Engineer: The target is excisionase from Actinomycetes, possibly just one domain of it: MSTDRLWTLQELAKFLGVPTQSIYQMNWKGTGPRSYKVGRHRRYDPRDVQQWLETRSSDAGSGR
The starting nanobody, numbered sequentially along its chain, is: QVQLQESGGGLVQAGGSLRLSCKASGITSSINVTTWYRQAPGKERELVALINIVGYIKTVDSVKGRFTISRDNVQNTVYLEMNNLKPEDTAVYYCNAFIFEYLKSYWGQGTQVTVSS

Here is the predicted structure of the unmutated complex.
């Protein structure tokens, strides 16, 4: 059985509609979704990406 | 001040159709991803469908073939066309808009969809 596959950095960039350089900058600043190292490559779980998108409203949310 | 306003919810019989709208106002930057979520009573909120700034679409398997997401850039509105509705589609539907420039998401207030058998 295959699981949902992890995304490459390029797939994340395509999903967000931004250049890959923007993802590198986001990763450097530590403001992006959770990522995993698989060998030399950074990978993203689509579920973590979706959770990250949801939590971006915490600045306007209740109590925080 | 970005605001999202959902509309189009209501009560419909099973097999029926509704079209939800998510209209964005106060936009000074591009919306990169618009996502429809739903939350039924006693359940976790779940993704339904999304469309990004370049027209990439993702729809979850449970509604594939029945729900269609689309965008009108002139009116800054994203639609969720829901056909062949089933009682299990009953939920509050929310739209979310993510703006990469601000690394920020904005939520609508939600619109109730109720499908009677």
């Amino acid at each position: 059985m295959s699981t949902d596959r992890l995304w490459t950095l390029q797939e994340l960039a395509k999903f967000l509609g931004v250049p890959t350089q923007s993802i590198y900058q986001m990763n450097w600043k530590g403001t992006g979704p959770r990522s995993y190292k698989v060998g030399r490559h950074r990978r993203y779980d689509p579920r973590d990406v979706q959770q990250w998108l949801e939590t971006r409203s915490s600045d306007a949310g209740s109590g925080r | 001040q970005v605001q999202l306003q959902e509309s189009g919810g209501g009560l419909v019989q099973a097999g029926g159709s509704l079209r939800l709208s998510c209209k964005a106002s106060g936009i000074t930057s591009s919306i990169n991803v618009t996502t429809w979520y739903r939350q039924a009573p006693g359940k976790e909120r779940e993704l339904v469908a999304l469309i990004n700034i370049v027209g990439y679409i993702k729809t979850v398997d449970s509604v594939k073939g029945r729900f269609t997401i689309s965008r009108d850039n002139v009116q800054n509105t994203v639609y969720l066309e829901m056909n062949n509705l089933k009682p299990e589609d009953t939920a509050v539907y929310y739209c979310n808009a993510f703006i990469f420039e601000y690394l920020k998401s904005y939520w609508g207030q939600g619109t109730q969809v109720t499908v009677s058998s």

Analyst: Structures and outcomes here are computed rather than measured, with each effect inferred by comparing predicted interfaces.

Engineer: In the nanobody's CDR3, Ser105 hydrogen-bonds to the backbone of target Leu53 and rests against target Arg56. What does Ser105Trp do?

Analyst: It ranks far worse than the start, and the model cannot place the mutant reliably. A bulky indole probably has no room so close to the target's helix.

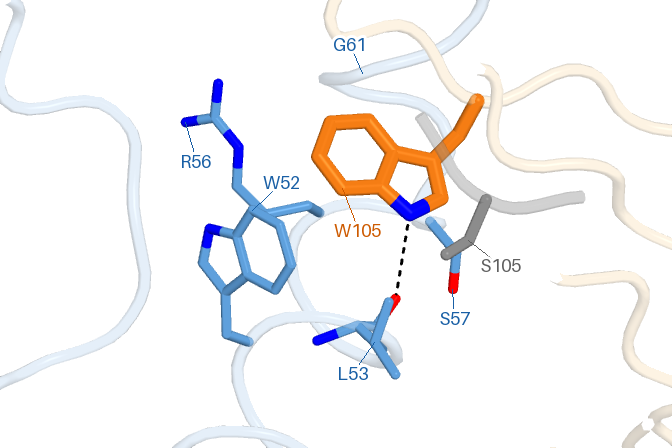
Ser105Trp near target Trp52, Leu53, Arg56 and Ser57, with the old side chain gray, the new one orange and target residues blue. In every panel, a dashed line is a polar contact in that particular model; the text goes by what most predictions agree on, which may be fewer bonds.

Engineer: Next door, Lys104 only grazes target Arg56. How does Lys104Arg fare?

Analyst: The ranking hardly moves, so the start remains the working design. Arginine keeps the positive charge and hydrogen-bonds to target Ser58, which seems to add little.

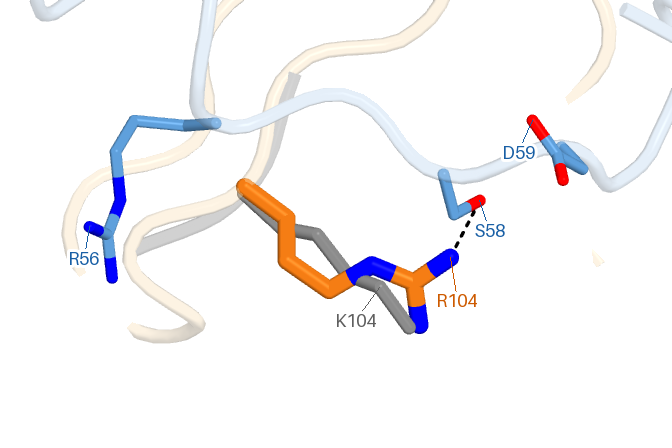
Lys104Arg beside target Arg56, Ser58 and Asp59.

Engineer: Now take Ile53Asn, Tyr56Ile, Tyr102Phe and Lys104Arg together. In CDR2, Ile53 lies against target Gly17 and Tyr56 against target Phe15. In CDR3, Tyr102 has no lasting contact and Lys104 skims target Arg56.

Analyst: This mutant ranks better and becomes the working design. Asn53 stays against target Gly17 and adds a hydrogen bond to its backbone, while Ile56 meets target Lys14. Phe102 remains uninvolved, and Arg104 brushes target Arg56 and Ser57. An amide plausibly suits the exposed backbone at a glycine, but no single mutation can take the credit.

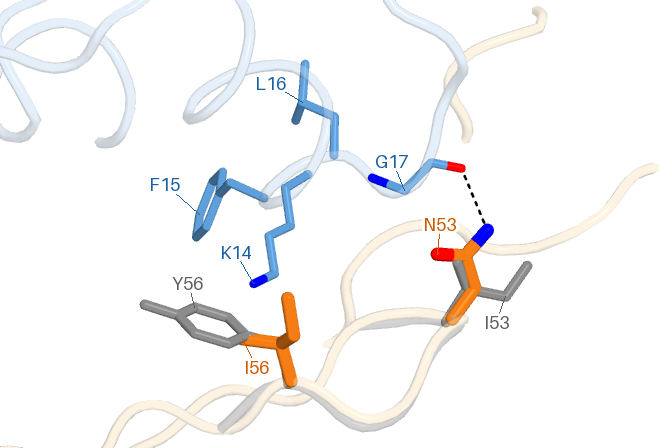
Ile53Asn and Tyr56Ile with target Lys14, Phe15, Leu16 and Gly17.

Engineer: Phe98 in CDR3 sits among target Leu16, Trp52, Leu53 and Arg56. What happens with Phe98Leu?

Analyst: The predicted loss is large, and no dependable binding arrangement emerges. Leucine is still hydrophobic, so this patch probably needs the size and flat face of the ring.

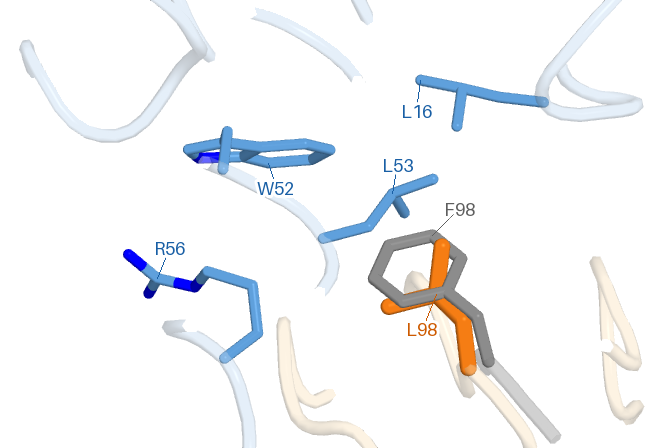
Phe98Leu among target Leu16, Trp52, Leu53 and Arg56.

Engineer: What about Asn53Arg, Lys58Ile, Phe98Ile and Arg104Lys? Asn53 bonds to target Gly17, and Lys58 in CDR2 grazes target Trp7 and Phe15. Phe98 fills that hydrophobic patch, and Arg104 skims target Arg56 and Ser57.

Analyst: Together they rank far worse, leaving the nanobody's placement uncertain. Losing the Phe98 ring is a reasonable suspect given the leucine result, though the other mutations may contribute.

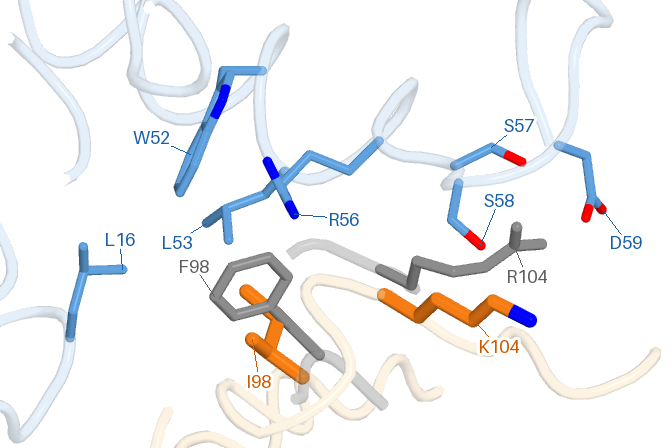
Phe98Ile and Arg104Lys near target Leu16, Trp52, Leu53, Arg56 and Ser57.

Engineer: Leu103 in CDR3 leans on target Trp52. How does Leu103Trp compare?

Analyst: It is predicted to diminish binding sharply. The indole reaches target Met26 and Thr31 as well as Trp52, but the nanobody's Phe100 loses target Leu16. The extra bulk may disturb how the loop sits, so wider contact need not mean a better fit.

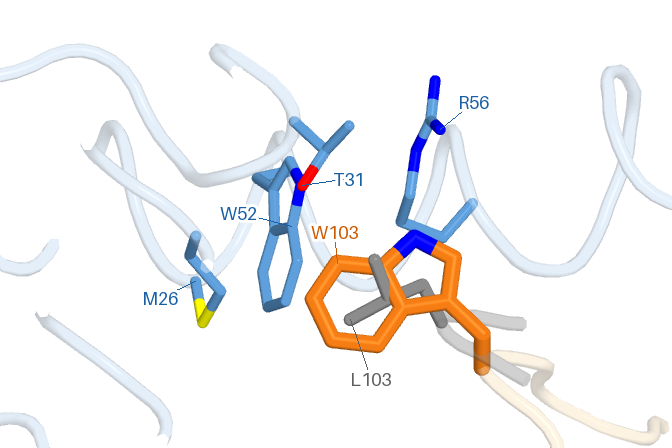
Leu103Trp beside target Met26, Thr31, Trp52 and Arg56.

Engineer: And Arg104Lys alone, where the arginine lightly brushes target Arg56 and Ser57?

Analyst: It ranks about level, and the working design keeps arginine. Lysine makes the same faint contacts, suggesting the two are interchangeable here. In the framework, Leu47 picks up target Met1 and Tyr37 loses a hydrogen bond to target Glu54.

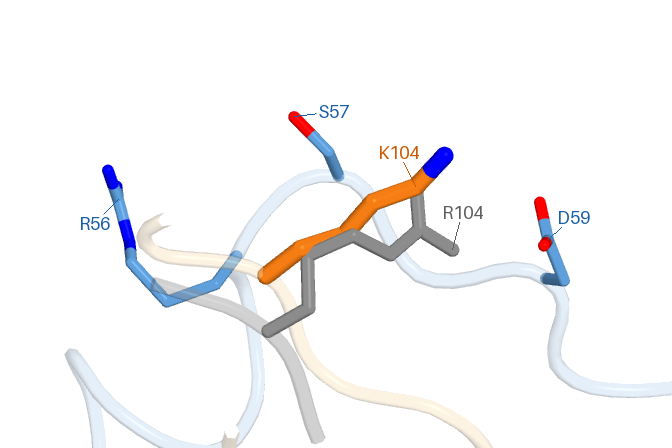
Arg104Lys near target Arg56, Ser57 and Asp59.

Engineer: Back at Leu103, which rests on target Trp52, what does Leu103Asn give?

Analyst: No clear gain or loss is predicted, so leucine stays. Asparagine only skims target Thr31, Trp52 and Arg56. The leucine's hydrophobic contact seems dispensable, and this position copes with a similar-sized polar residue far better than with tryptophan.

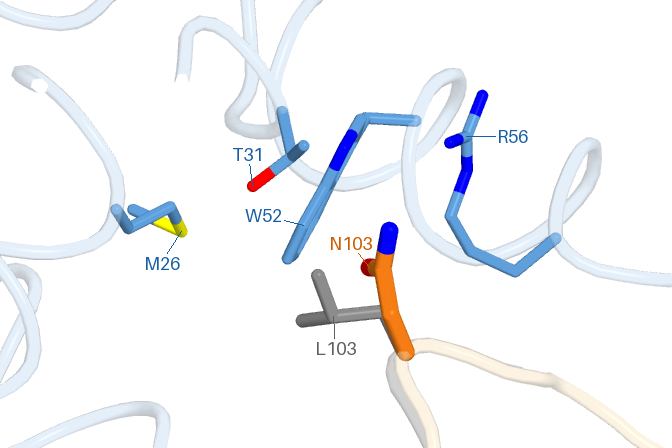
Leu103Asn near target Met26, Thr31, Trp52 and Arg56.

Engineer: Consider Asn32Ser, Asn52Ile, Phe100Leu and Ser105Asp. Asn32 in CDR1 bonds to the backbone of target Leu16, and Asn52 in CDR2 to that of target Lys14 and Phe15. Phe100 covers target Leu16, Val18, Ser22, Ile23 and Met26, while Ser105 meets target Leu53 and Arg56.

Analyst: That combination brings a large predicted loss, with no trustworthy model of the complex. Isoleucine cannot form the side-chain hydrogen bonds of Asn52, and aspartate adds charge beside the target's backbone. Either could matter, but their effects cannot be separated from the rest.

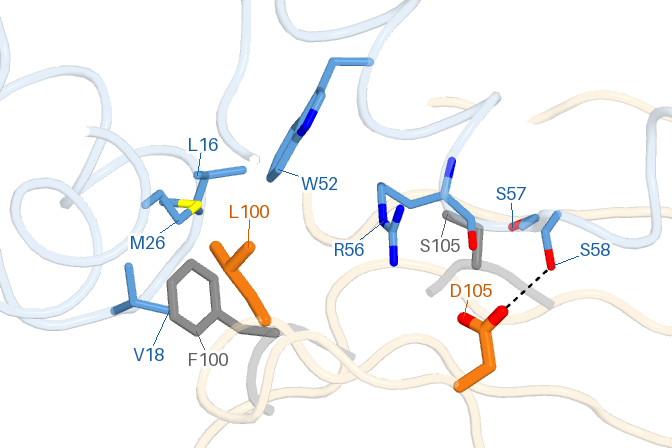
Phe100Leu and Ser105Asp with target Leu16, Val18, Met26, Trp52 and Arg56.

Engineer: How about Thr35Ser, Asn52Asp, Val54Asn and Phe98Leu? Thr35 in CDR1 grazes target Gln50, and Val54 in CDR2 grazes target Lys14. Asn52 holds the backbone of target Lys14 and Phe15, and Phe98 occupies the patch around target Trp52.

Analyst: The mutant ranks far worse, and its docking is unresolved. Phe98Leu did as much alone, so this says little about the other mutations.

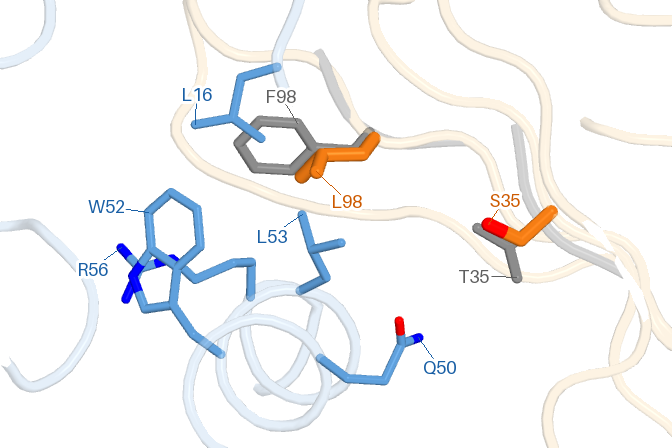
Phe98Leu and Thr35Ser, overlaid on the earlier design's pose, near target Leu16, Gln50, Trp52, Leu53 and Arg56.

Engineer: Val33 in CDR1 touches target Leu16. What comes of Val33Ile?

Analyst: It is predicted to boost binding and joins the working design. Isoleucine keeps target Leu16 and also reaches Phe15 and Leu53, so its extra methyl group probably fills hydrophobic space between the target's helices. That apparently outweighs framework Arg45 losing its salt bridge to target Glu54, and Phe98 losing target Leu16.

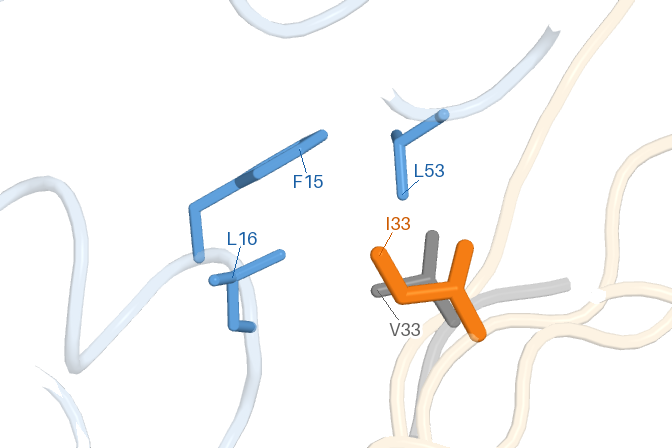
Val33Ile against target Phe15, Leu16 and Leu53.

Engineer: The nanobody's Asn53 lies against target Gly17 and bonds to its backbone. What does Asn53Tyr do?

Analyst: A large predicted loss follows. Tyrosine still touches target Gly17, and the nanobody's Lys58 settles onto target Phe15, but the hydrogen bond is gone. This loop appears to prefer a compact polar partner to a big ring.

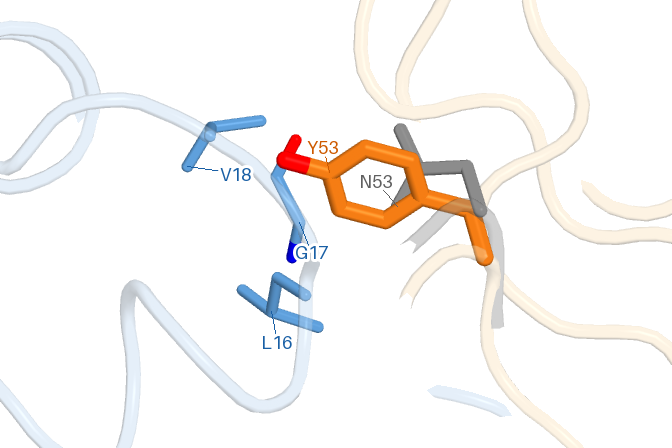
Asn53Tyr beside target Leu16, Gly17 and Val18.

Engineer: Arg104 now just skims target Arg56. What if Arg104Glu reverses its charge?

Analyst: The ranking is essentially unchanged, so arginine remains. Glutamate rests against target Ser58, and the nanobody's Ser105 gains contact with target Arg56. No salt bridge appears, and charge at 104 seems to matter little.

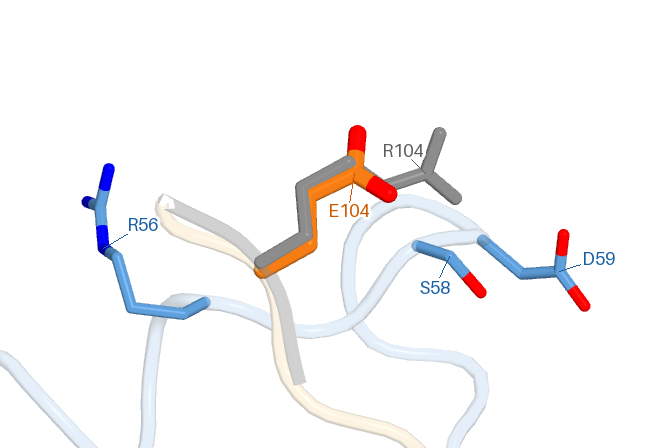
Arg104Glu near target Arg56, Ser58 and Asp59.

Engineer: Phe98 currently contacts target Trp52, Leu53 and Arg56. How does Phe98Gln fare?

Analyst: It ranks far worse. Glutamine touches target Leu53 and hydrogen-bonds to its backbone and to target Ser57. Around it, Phe100 picks up target Trp52 and Leu53, Asn32 loses its bond to target Leu16, and Ile33 loses target Phe15. New polar bonds apparently cannot replace a ring that helps seat the whole interface.

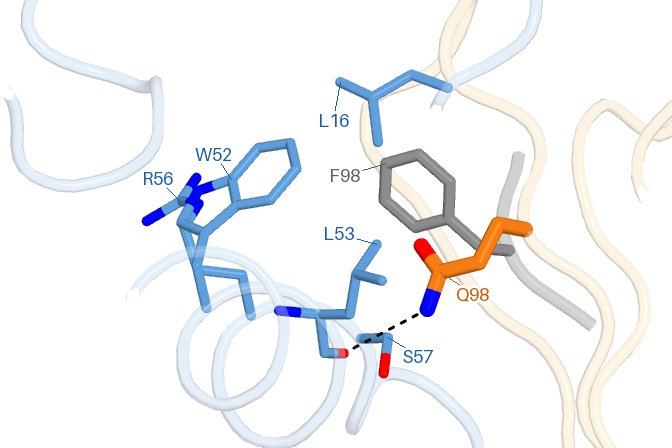
Phe98Gln with target Leu16, Trp52, Leu53, Arg56 and Ser57.

Engineer: And Arg104Tyr, replacing that slight contact with target Arg56?

Analyst: The prediction is a plain loss. Tyrosine lies along target Arg56, Ser57 and Ser58 and bonds to the backbone of both serines, yet the nanobody's Phe98 loses target Arg56. A rigid ring may disturb that contact where flexible lysine, arginine and glutamate are tolerated.

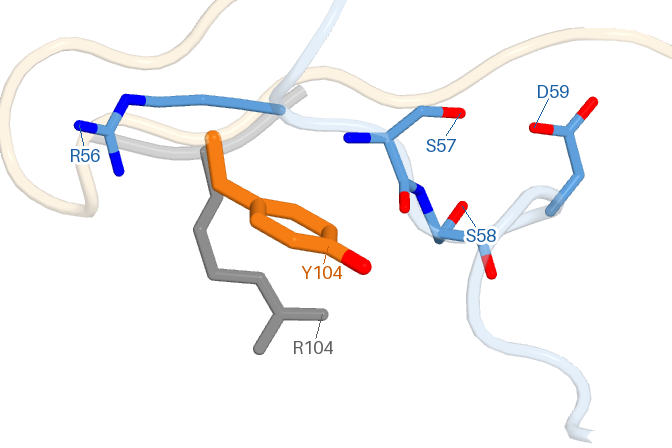
Arg104Tyr along target Arg56, Ser57, Ser58 and Asp59.

Engineer: Ser105 now makes a backbone-to-backbone hydrogen bond with target Arg56. What about Ser105Gly?

Analyst: This mutant ranks better, so the working design takes glycine. The backbone bond survives, Leu103 adds a backbone bond to target Arg56, and Asn96 in CDR3 bonds to target Ser57. Framework Tyr37 and Trp107 lose hydrogen bonds to target Glu54 and Ser57, respectively. Removing the side chain probably lets CDR3 nestle closer, consistent with the tryptophan result.

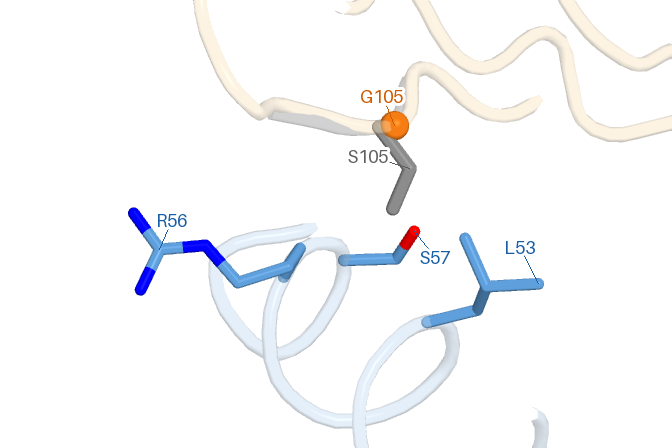
Ser105Gly beside target Leu53, Arg56 and Ser57.

Engineer: Take Val54Phe, Ile56Leu, Phe100Tyr and Tyr106Arg. Val54 grazes target Lys14 and Ile56 rests on it. Phe100 covers target Leu16, Val18, Ser22 and Met26, and Tyr106 in CDR3 has no lasting contact.

Analyst: The result is roughly a tie, and none is carried forward. Phe54 spreads over target Lys14, Gly17 and Val18, and Leu56 adds target Phe15. Tyr100 loses target Leu16 but bonds to the backbone of target Ser22, while Arg106 stays uninvolved. These changes may be individually minor or may cancel out.

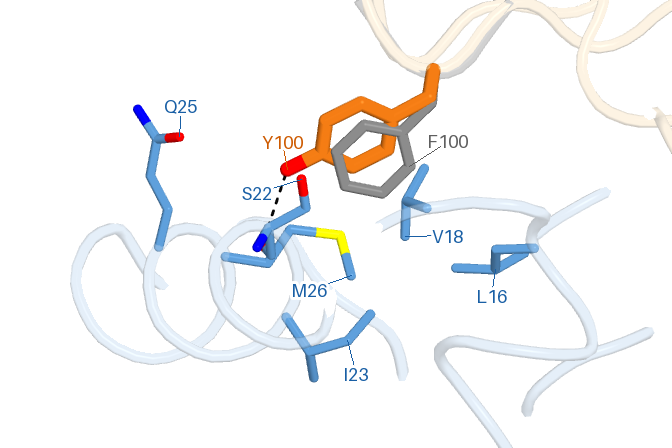
Phe100Tyr with target Leu16, Val18, Ser22, Ile23 and Met26.

Engineer: What does Phe100Ser do to that contact with target Leu16, Val18, Ser22 and Met26?

Analyst: It ranks about the same, and phenylalanine stays. Serine only brushes target Val18, while the nanobody's Leu103 picks up target Met26. That may compensate in part, but the contacts do not really explain why losing the ring costs so little.

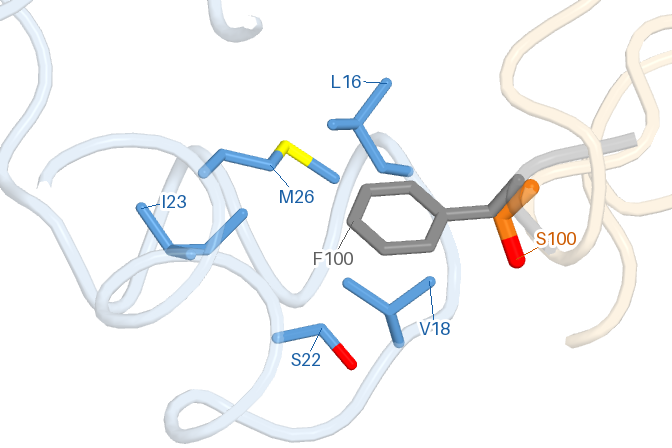
Phe100Ser near target Leu16, Val18, Ser22, Ile23 and Met26.

Engineer: Which design ranks best overall?

Analyst: The working design with Val33Ile, Ile53Asn, Tyr56Ile, Tyr102Phe, Lys104Arg and Ser105Gly. It ranks far better than the start and has a confidently predicted interface. Its sequence is: QVQLQESGGGLVQAGGSLRLSCKASGITSSINITTWYRQAPGKERELVALINNVGIIKTVDSVKGRFTISRDNVQNTVYLEMNNLKPEDTAVYYCNAFIFEFLRGYWGQGTQVTVSS

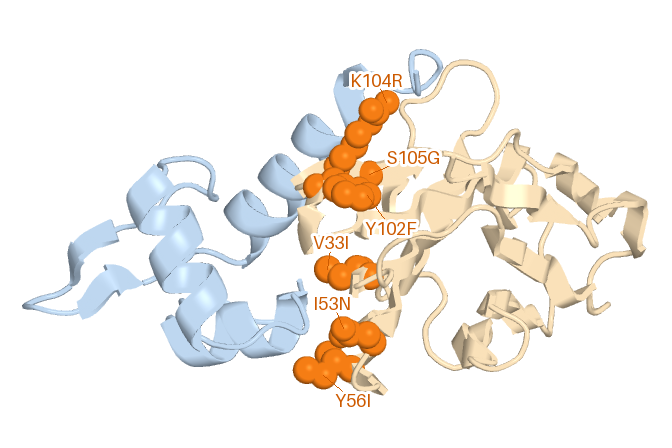
The final complex, with the target pale blue, the nanobody pale orange and side chains that differ from the start as orange spheres.

Engineer: So what does this target want from a binder?

Analyst: The predictions favor a well-fitted hydrophobic centre bordered by backbone hydrogen bonds. The centre needs the nanobody's Phe98 ring against target Trp52, Leu53 and Arg56, with Ile33 against target Phe15, Leu16 and Leu53.

On one side, the nanobody's Asn32, Asn52 and Asn53 bond to the target's backbone from Lys14 to Gly17, though only Asn53 is changed on its own. On the other, glycine at nanobody position 105 is favored where CDR3 meets the backbone of target Arg56. The nanobody is more forgiving at 100, which accepts serine, at 103, which accepts asparagine, and at 104, which accepts either charge.

The predictions argue against leucine or glutamine at nanobody position 98, and against large aromatic residues at 53, 103, 104 and 105, even when they bring new contacts.